The target is an ArsR family transcriptional regulator from Ewingella.

Target sequence: MNENDIFKALADPTRRAIFDKLVAGSMNASALREGMPITQSAMSQHLAVLRNAHLIREEKQGRFVNYDVDPDGVALIAQWLAKYRAFWPERIDSLKTLLKDME

Starting nanobody, numbered sequentially along the chain: QVQLVESGGGLVQPGGSLRLSCAASGFTFDDYVFNWYRQVPGQGLEWVTSIEVDGSTNYADSVKGRFTVSRDNPKSTVSLQMNSLKPEDTGVYYCMAATLVLGLERHWGQGTQVTVSS

Backbone model:
């Protein structure tokens, strides 16, 4: 896992938007372009950067190629954040505990 | 408990219309992105459309201009209006809800059958 590649890939606001869309649900490249003022060629380049950083993966569904988040990339982000747990906002931990107790 | 229940499927002639509904319960509807997927015979599972938390929509090329997704947050429902239906649209349509609010959560419905045939 290369956290440097992950941060470089997510430094771009368009790539963060693509990643957020894929977190919400897998989809093809054409669908990802909807609502973005970028060309098909630019989208292909963005997807290659995200894929090479192991943030996303291709899923072939017969003749369809869909993209989805790569769990390995998400895990690396989580591990990076965990190194700084002492600085995490206390209210996030408190909210998680509160929601758990409400169940 | 979390539930997604799709309805509105059926048999329709080519060129016809159907409106699918996805009723959600057991979670804070407003925090979720909703997706429609379809299982098309011989082609596997295909993403059809998404509607974001802010109401923004995305569509697969194969349905663009024919399908319209909408959400009614007060009623906790997502709708898929399907017009100009083609035999290629035949399949089982699934609603899927996704969020990152408390970590990645994805929930699937059981599906509703859509058949487009003469």
């Amino acid at each position: 896992m290369n956290e440097n590649d992950i941060f470089k890939a997510l430094a771009d606001p368009t790539r963060r938007a693509i990643f957020d869309k894929l977190v919400a649900g897998s989809m093809n490249a054409s669908a990802l372009r909807e609502g973005m003022p970028i060309t098909q060629s630019a989208m292909s380049q963005h997807l290659a950067v995200l894929r090479n950083a192991h943030l996303i993966r291709e899923e072939k569904q017969g003749r369809f190629v869909n993209y989805d988040v790569d769990p390995d990339g998400v895990a690396l982000i989580a591990q990076w954040l965990a190194k700084y747990r002492a600085f995490w906002p206390e209210r996030i931990d408190s909210l998680k505990t509160l929601l758990k107790d409400m169940e | 408990q979390v539930q997604l229940v799709e309805s509105g499927g059926g048999l329709v002639q080519p060129g016809g219309s159907l409106r699918l509904s996805c009723a959600a319960s057991g979670f804070t509807f407003d925090d979720y992105v909703f997706n429609w997927y379809r299982q098309v015979p011989g082609q596997g599972l295909e993403w059809v459309t998404s509607i974001e938390v802010d109401g923004s929509t995305n569509y697969a090329d194969s349905v663009k201009g024919r399908f319209t997704v909408s959400r009614d947050n007060p009623k906790s429902t997502v709708s898929l209006q399907m017009n100009s239906l083609k035999p290629e649209d035949t399949g089982v349509y699934y609603c899927m809800a996704a969020t990152l609010v408390l970590g990645l959560e994805r929930h699937w419905g059981q599906g509703t059958q859509v058949t487009v045939s003469s």

Every structure and binding outcome here comes from prediction, and none has been measured.

## Candidate 1: position 98

Replacing A with K at position 98, in the binder's CDR3, puts the variant behind the starting design in predicted binding. Neither sequence settles into a reliable pose on the target, so there are no contacts to explain the difference. The starting sequence remains the working design.

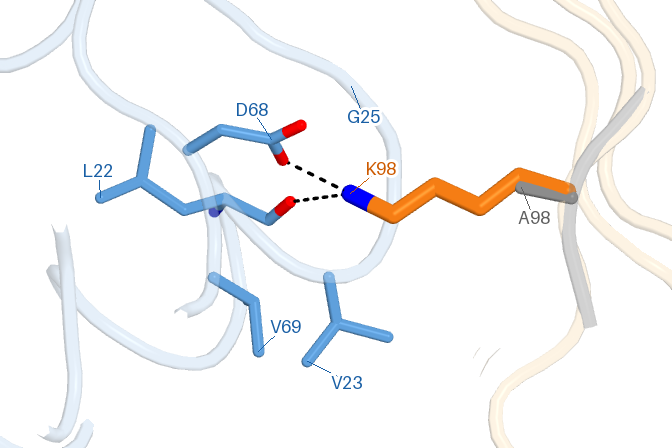
A to K at position 98, with the old binder overlaid on the new pose near target L22, V23 and D68 (old side chain gray, new one orange, target residues blue). Here and below, any dashes link polar atoms that lie close in one sampled model; the discussion ignores those that don't recur across predictions.

## Candidate 2: positions 98 and 104

Introduced together into CDR3, A to G at position 98 and L to M at position 104 improve predicted binding. A pose now emerges, with binder G98 grazing target A24 and M104 making no consistent contact. Glycine may give the loop room or flexibility, but the two effects cannot be separated. Both replacements enter the working design.

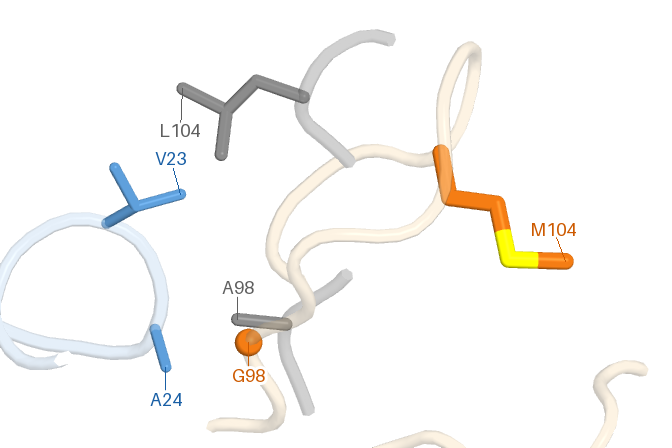
A to G at position 98 and L to M at position 104, with target V23 and A24.

## Candidate 3: positions 96 and 100

If M to L at position 96 and L to Q at position 100 are introduced into CDR3, the predicted verdict is severe impairment. In the working design, M96 brushes target A24 and G25, while L100 rests against D20 and V23 on a target helix. The variant has no dependable pose. Polar glutamine may be a poor substitute for leucine beside a valine, though position 96 could also be responsible. Neither replacement is kept.

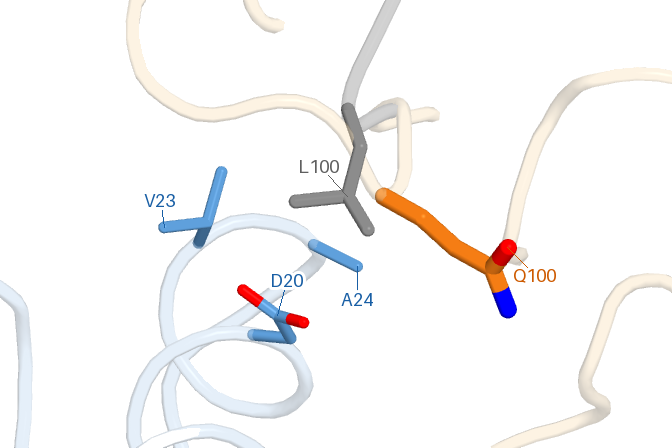
L to Q at position 100, overlaid on the earlier pose near target D20, V23 and A24.

## Candidate 4: positions 52 and 59

With E to D at position 52 and Y to F at position 59, both in CDR2, predicted binding roughly parallels that of the working design. Binder E52 forms a salt bridge with target K21, which the shorter aspartate loses. F59 skims target E34 just as the tyrosine does. The tie suggests that neither this bridge nor the tyrosine hydroxyl contributes much. The working design is unchanged.

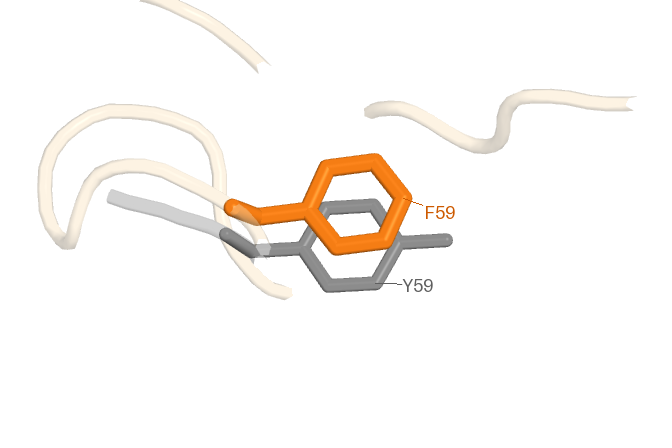
Y to F at position 59, with no target residue close enough to be drawn.

## Candidate 5: positions 58, 98 and 101

Under N to R at position 58 in CDR2, with G to V at position 98 and V to L at position 101 in CDR3, predicted binding is badly impaired. Beforehand, binder N58 lightly touches target K21, A31 and E34, G98 grazes A24, and V101 has no regular partner. Afterward, the binder cannot be placed reliably. All three side chains grow, but these sparse contacts do not identify a cause, and all three replacements are dropped.

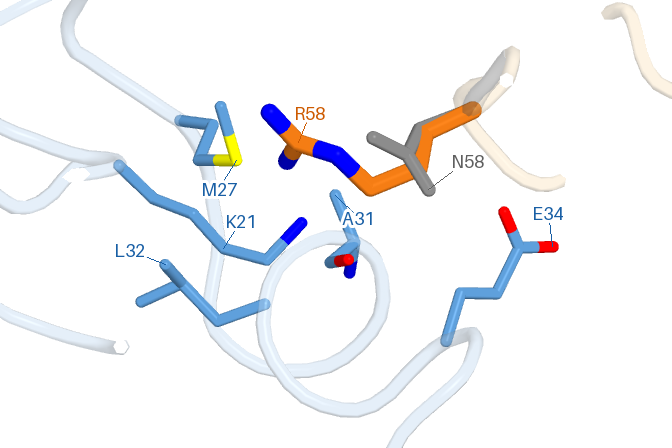
N to R at position 58, overlaid on the earlier pose near target K21, A31 and E34.

## Candidate 6: position 98

If G to K at position 98 is engineered into the working design, the target is expected to find it a much looser partner. The glycine's slight contact with target A24 gives way to no clear pose at all. A long, charged side chain may be hard to accommodate in this particular arrangement, although the contacts do not show why. G98 stays.

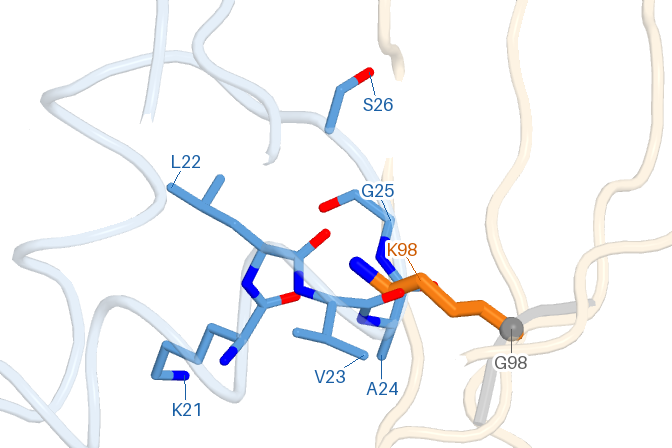
G to K at position 98, overlaid on the earlier pose beside target K21 through S26.

## Candidate 7: position 33

Set against the working design, V to I at position 33, in CDR1, loses on predicted binding. Both side chains lie against target A24, so the extra carbon finds no new partner. Elsewhere, the binder's framework Y37 gains contact with target S26, and its D61 comes near target E34. That pairing of negative charges may be a cost, but the contacts give no firm explanation. V33 is retained.

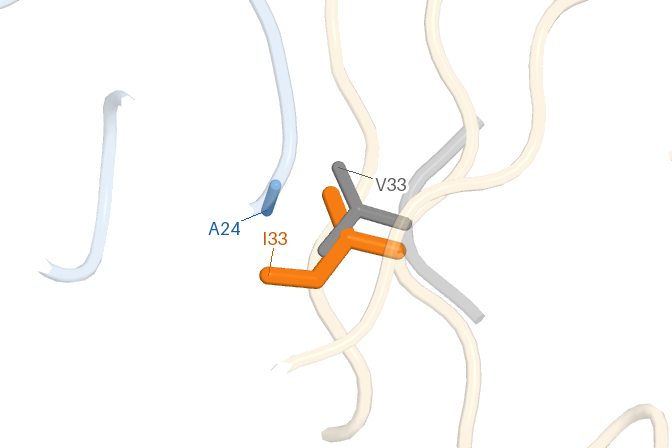
V to I at position 33, with target A24.

## Candidate 8: position 106

Introduced into CDR3, R to G at position 106 is a large setback for predicted binding. The arginine hydrogen-bonds to the backbone of target L22 and V23 and forms a salt bridge with D68 on a target strand. Backbone carbonyls near the end of a helix, together with a nearby acid, make a natural site for a positive group. Glycine offers no such group, which probably explains why the pose is lost. The working design keeps R106.

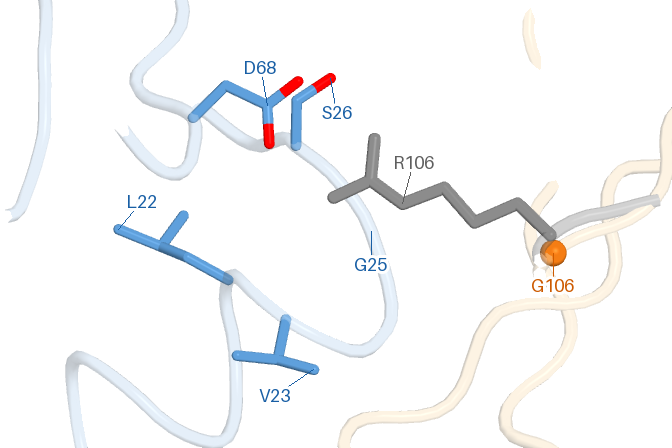
R to G at position 106, overlaid on the earlier pose near target L22, V23 and D68.

## Candidate 9: positions 35, 59 and 99

If N to R at position 35 (CDR1), Y to F at position 59 (CDR2) and T to I at position 99 (CDR3) are introduced, the predicted result is impairment. Binder N35 hydrogen-bonds to the backbone of target A24. The longer arginine bonds instead to the backbone of K21 and G25, and leans on A24 and M27. F59 still skims target E34, while I99 loses the threonine's faint contact with target V23 and A24.

Elsewhere, binder E52 loses its bridge to K21, D61 approaches the like-charged E34, and R106 meets target G25. More contacts at one position need not make a better interface, though no single replacement can be blamed. None is carried forward.

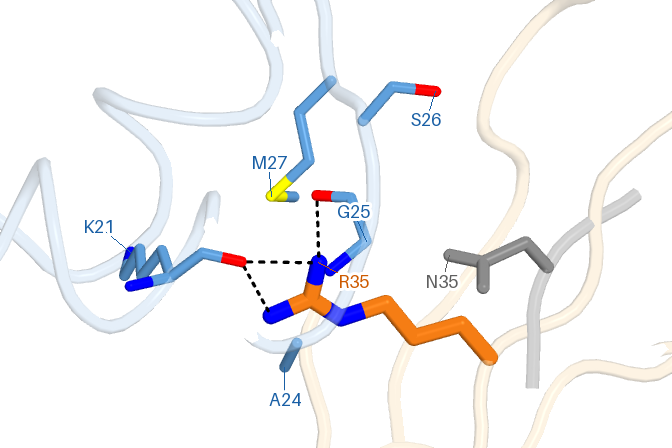
N to R at position 35, with target K21, A24, G25 and M27.

## Candidate 10: positions 35 and 100

With N to L at position 35 and L to I at position 100, the variant falls far short of the working design in predicted binding. No convincing pose remains. Leucine's side chain cannot make the hydrogen bond from binder N35 to the backbone of target A24. Isoleucine branches closer to the main chain than L100 does, and may fit differently against target D20 and V23. Either could matter, and both are discarded.

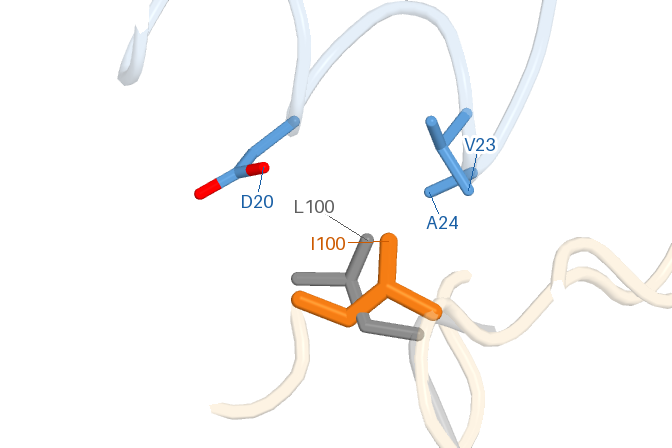
L to I at position 100, overlaid on the earlier pose near target D20, V23 and A24.

## Candidate 11: positions 58, 59 and 98

Under N to R at position 58, Y to L at position 59 and G to K at position 98, predicted binding is improved. The pose shifts. Where G98 only grazed target A24, K98 lies along V23, hydrogen-bonds to the backbone of L22 and V23, and forms a salt bridge with D68. These are the same polar partners that binder R106 had in the earlier pose. R58 trades the asparagine's light contacts for a firmer one with target K21, and L59 still just reaches E34.

In the framework, Y37 meets target S26, and D61 gains a backbone hydrogen bond to E34 despite their like charges. Binder Q43, E46 and W47 lose their contacts with target R63, F64 and A31, respectively.

K98 alone fared badly in candidate 6, so its value appears to depend on the CDR2 replacements, perhaps through the shifted pose. All three join the working design.

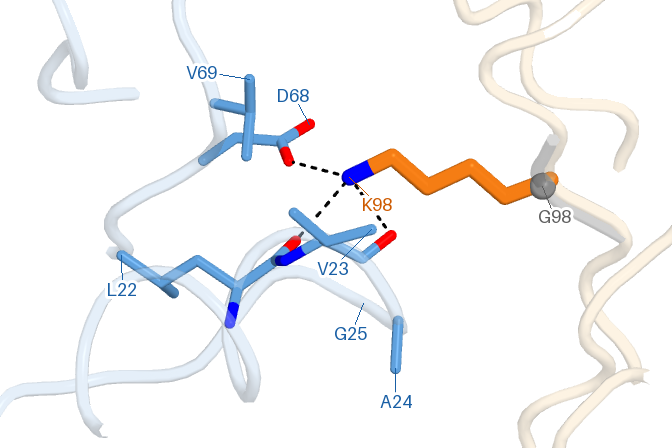
G to K at position 98, with the old binder overlaid on the new pose near target L22, V23 and D68.

## Candidate 12: position 106

If R to H at position 106 is engineered into this binder, the target is predicted to hold it far more loosely. In the shifted pose, R106 forms salt bridges with target E59 and D68, although it also sits near the positive R57. Histidine is shorter and mostly uncharged at neutral pH, and the variant has no trustworthy pose. As with glycine, the likely cause is the loss of a long, positive side chain. R106 stays.

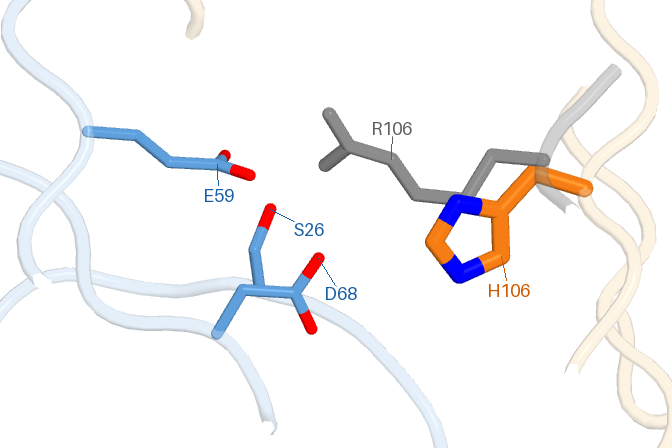
R to H at position 106, with target S26, E59 and D68.

## Candidate 13: position 98

Comparing K to A at position 98 with the working design, the predicted advantage goes to the working design. Alanine sits against target A24 but gives up the bonds to L22, V23 and D68. The pose moves again. Binder Y37 loses a hydrogen bond to target S26, D61 loses contact with E34, and R58 lies near the like-charged K21. Binder W47 gains contact with target A31, K64 bridges to E34, and R106 leaves R57, but these evidently do not compensate. This single replacement supports a contribution from K98 in this setting, and the lysine is kept.

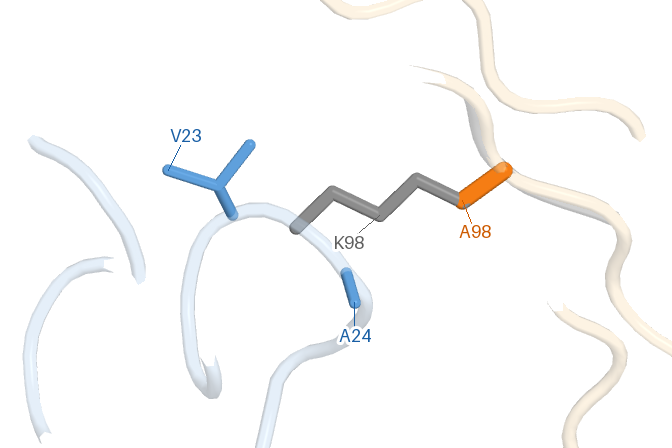
K to A at position 98, with the old binder overlaid on the new pose near target V23 and A24.

## Candidate 14: position 98

Introduced into the working design, K to N at position 98 is a major setback for predicted binding. The binder no longer docks in a well-defined way. Asparagine can donate hydrogen bonds, but it lacks the reach and charge with which lysine engages the target's L22 and V23 backbone and D68. The contacts do not explain why it fares worse than alanine. K98 remains.

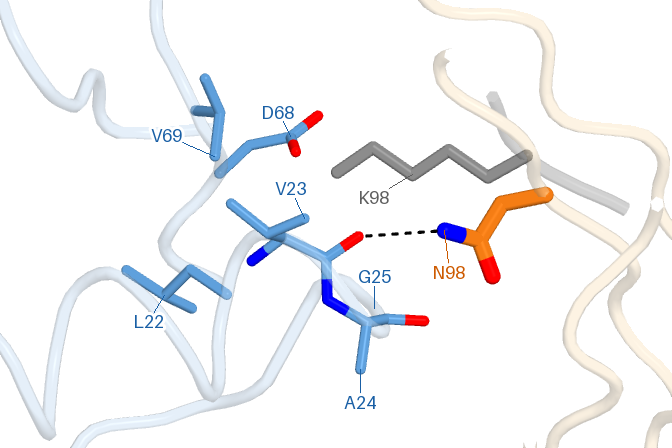
K to N at position 98, with target L22, V23 and D68.

## Candidate 15: positions 35 and 52

If N to L at position 35 and E to L at position 52 are introduced, the predicted verdict is heavy impairment. Binder N35 hydrogen-bonds to the backbone of target A24, and E52 now only brushes that residue. With the two leucines, no reliable pose is found. Both candidates containing L35 lose their pose, which points toward the missing hydrogen bond, but each carries a second replacement. The working design stands.

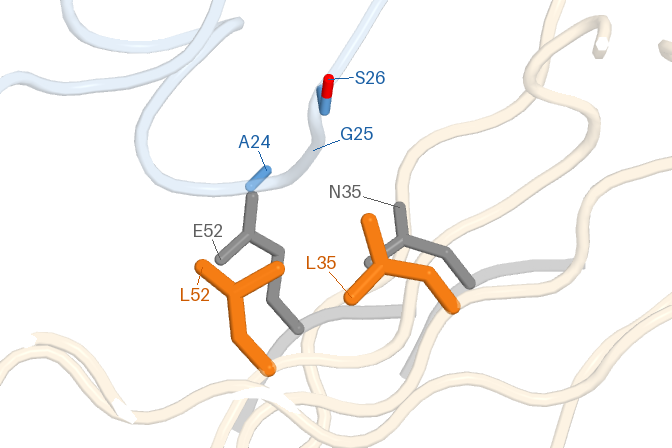
N to L at position 35 and E to L at position 52, with target A24, G25 and S26.

## Candidate 16: position 33

With V to M at position 33, the variant outperforms the working design in predicted binding. Valine contacts only target A24, while methionine covers both V23 and A24. Its flexible, unbranched chain plausibly reaches more of this nonpolar patch than isoleucine did, though isoleucine was tried in the earlier pose. Binder M104 loses a contact with target V69, without cancelling the gain. M33 enters the working design.

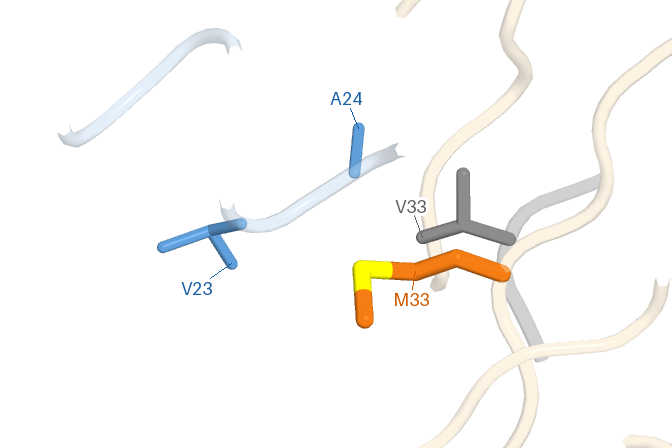
V to M at position 33, with target V23 and A24.

## Candidate 17: position 52

Under E to R at position 52, predicted binding is improved. The glutamate rests against target A24. Arginine keeps that contact and adds a salt bridge to target D20 and a hydrogen bond to its backbone. A long, positive side chain seems better matched to this acidic spot on the helix than a negative one. R52 is carried forward.

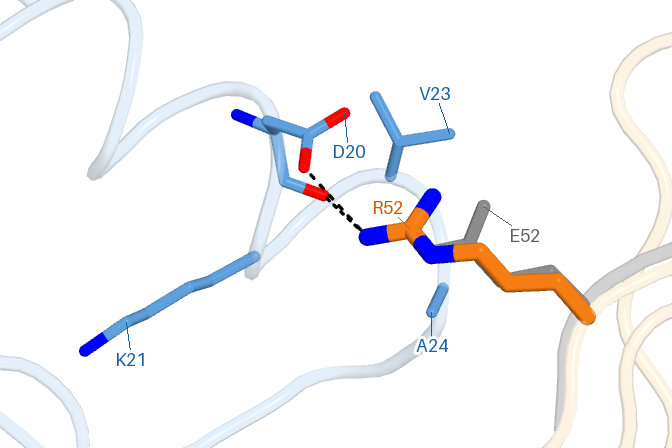
E to R at position 52, with target D20, K21, V23 and A24.

## What the predictions favor

Candidate 17 is the best design overall, with far better predicted binding than the start and an interface modelled with moderate confidence. It carries M33, R52, R58, L59, K98 and M104.

Final sequence: QVQLVESGGGLVQPGGSLRLSCAASGFTFDDYMFNWYRQVPGQGLEWVTSIRVDGSTRLADSVKGRFTVSRDNPKSTVSLQMNSLKPEDTGVYYCMAKTLVLGMERHWGQGTQVTVSS

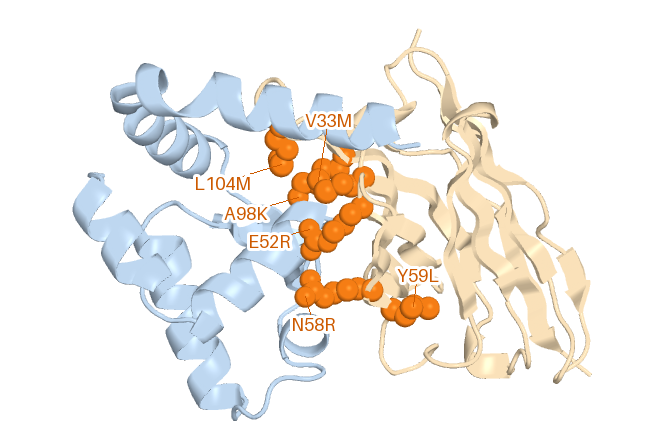
The final complex, with the target pale blue, the binder pale orange and the side chains that differ from the start shown as orange spheres.

The predictions favor nonpolar cover for target V23 and A24, supplied by binder M33 and L100, with long, positive side chains around it. R52 and R58 pair with target D20, K98 engages D68 and the backbone of L22 and V23, and R106 bridges E59 and D68. Single replacements support M33, R52, K98 and R106, although K98 helps only in the company of R58 and L59.

The other contacts are less well tested. Binder N35 hydrogen-bonds to the backbone of target A24, which suggests keeping a small polar residue there. Framework Y37, W47 and D61 meet target S26, M27 and E34, respectively, and M104 lies against P71.

The predictions argue against shortening or neutralizing positions 98 and 106 in the final pose, against an acid at 52 near target D20, and against isoleucine at 33, at least in the earlier pose. Replacing N35 or L100 also looks risky, though neither was changed alone.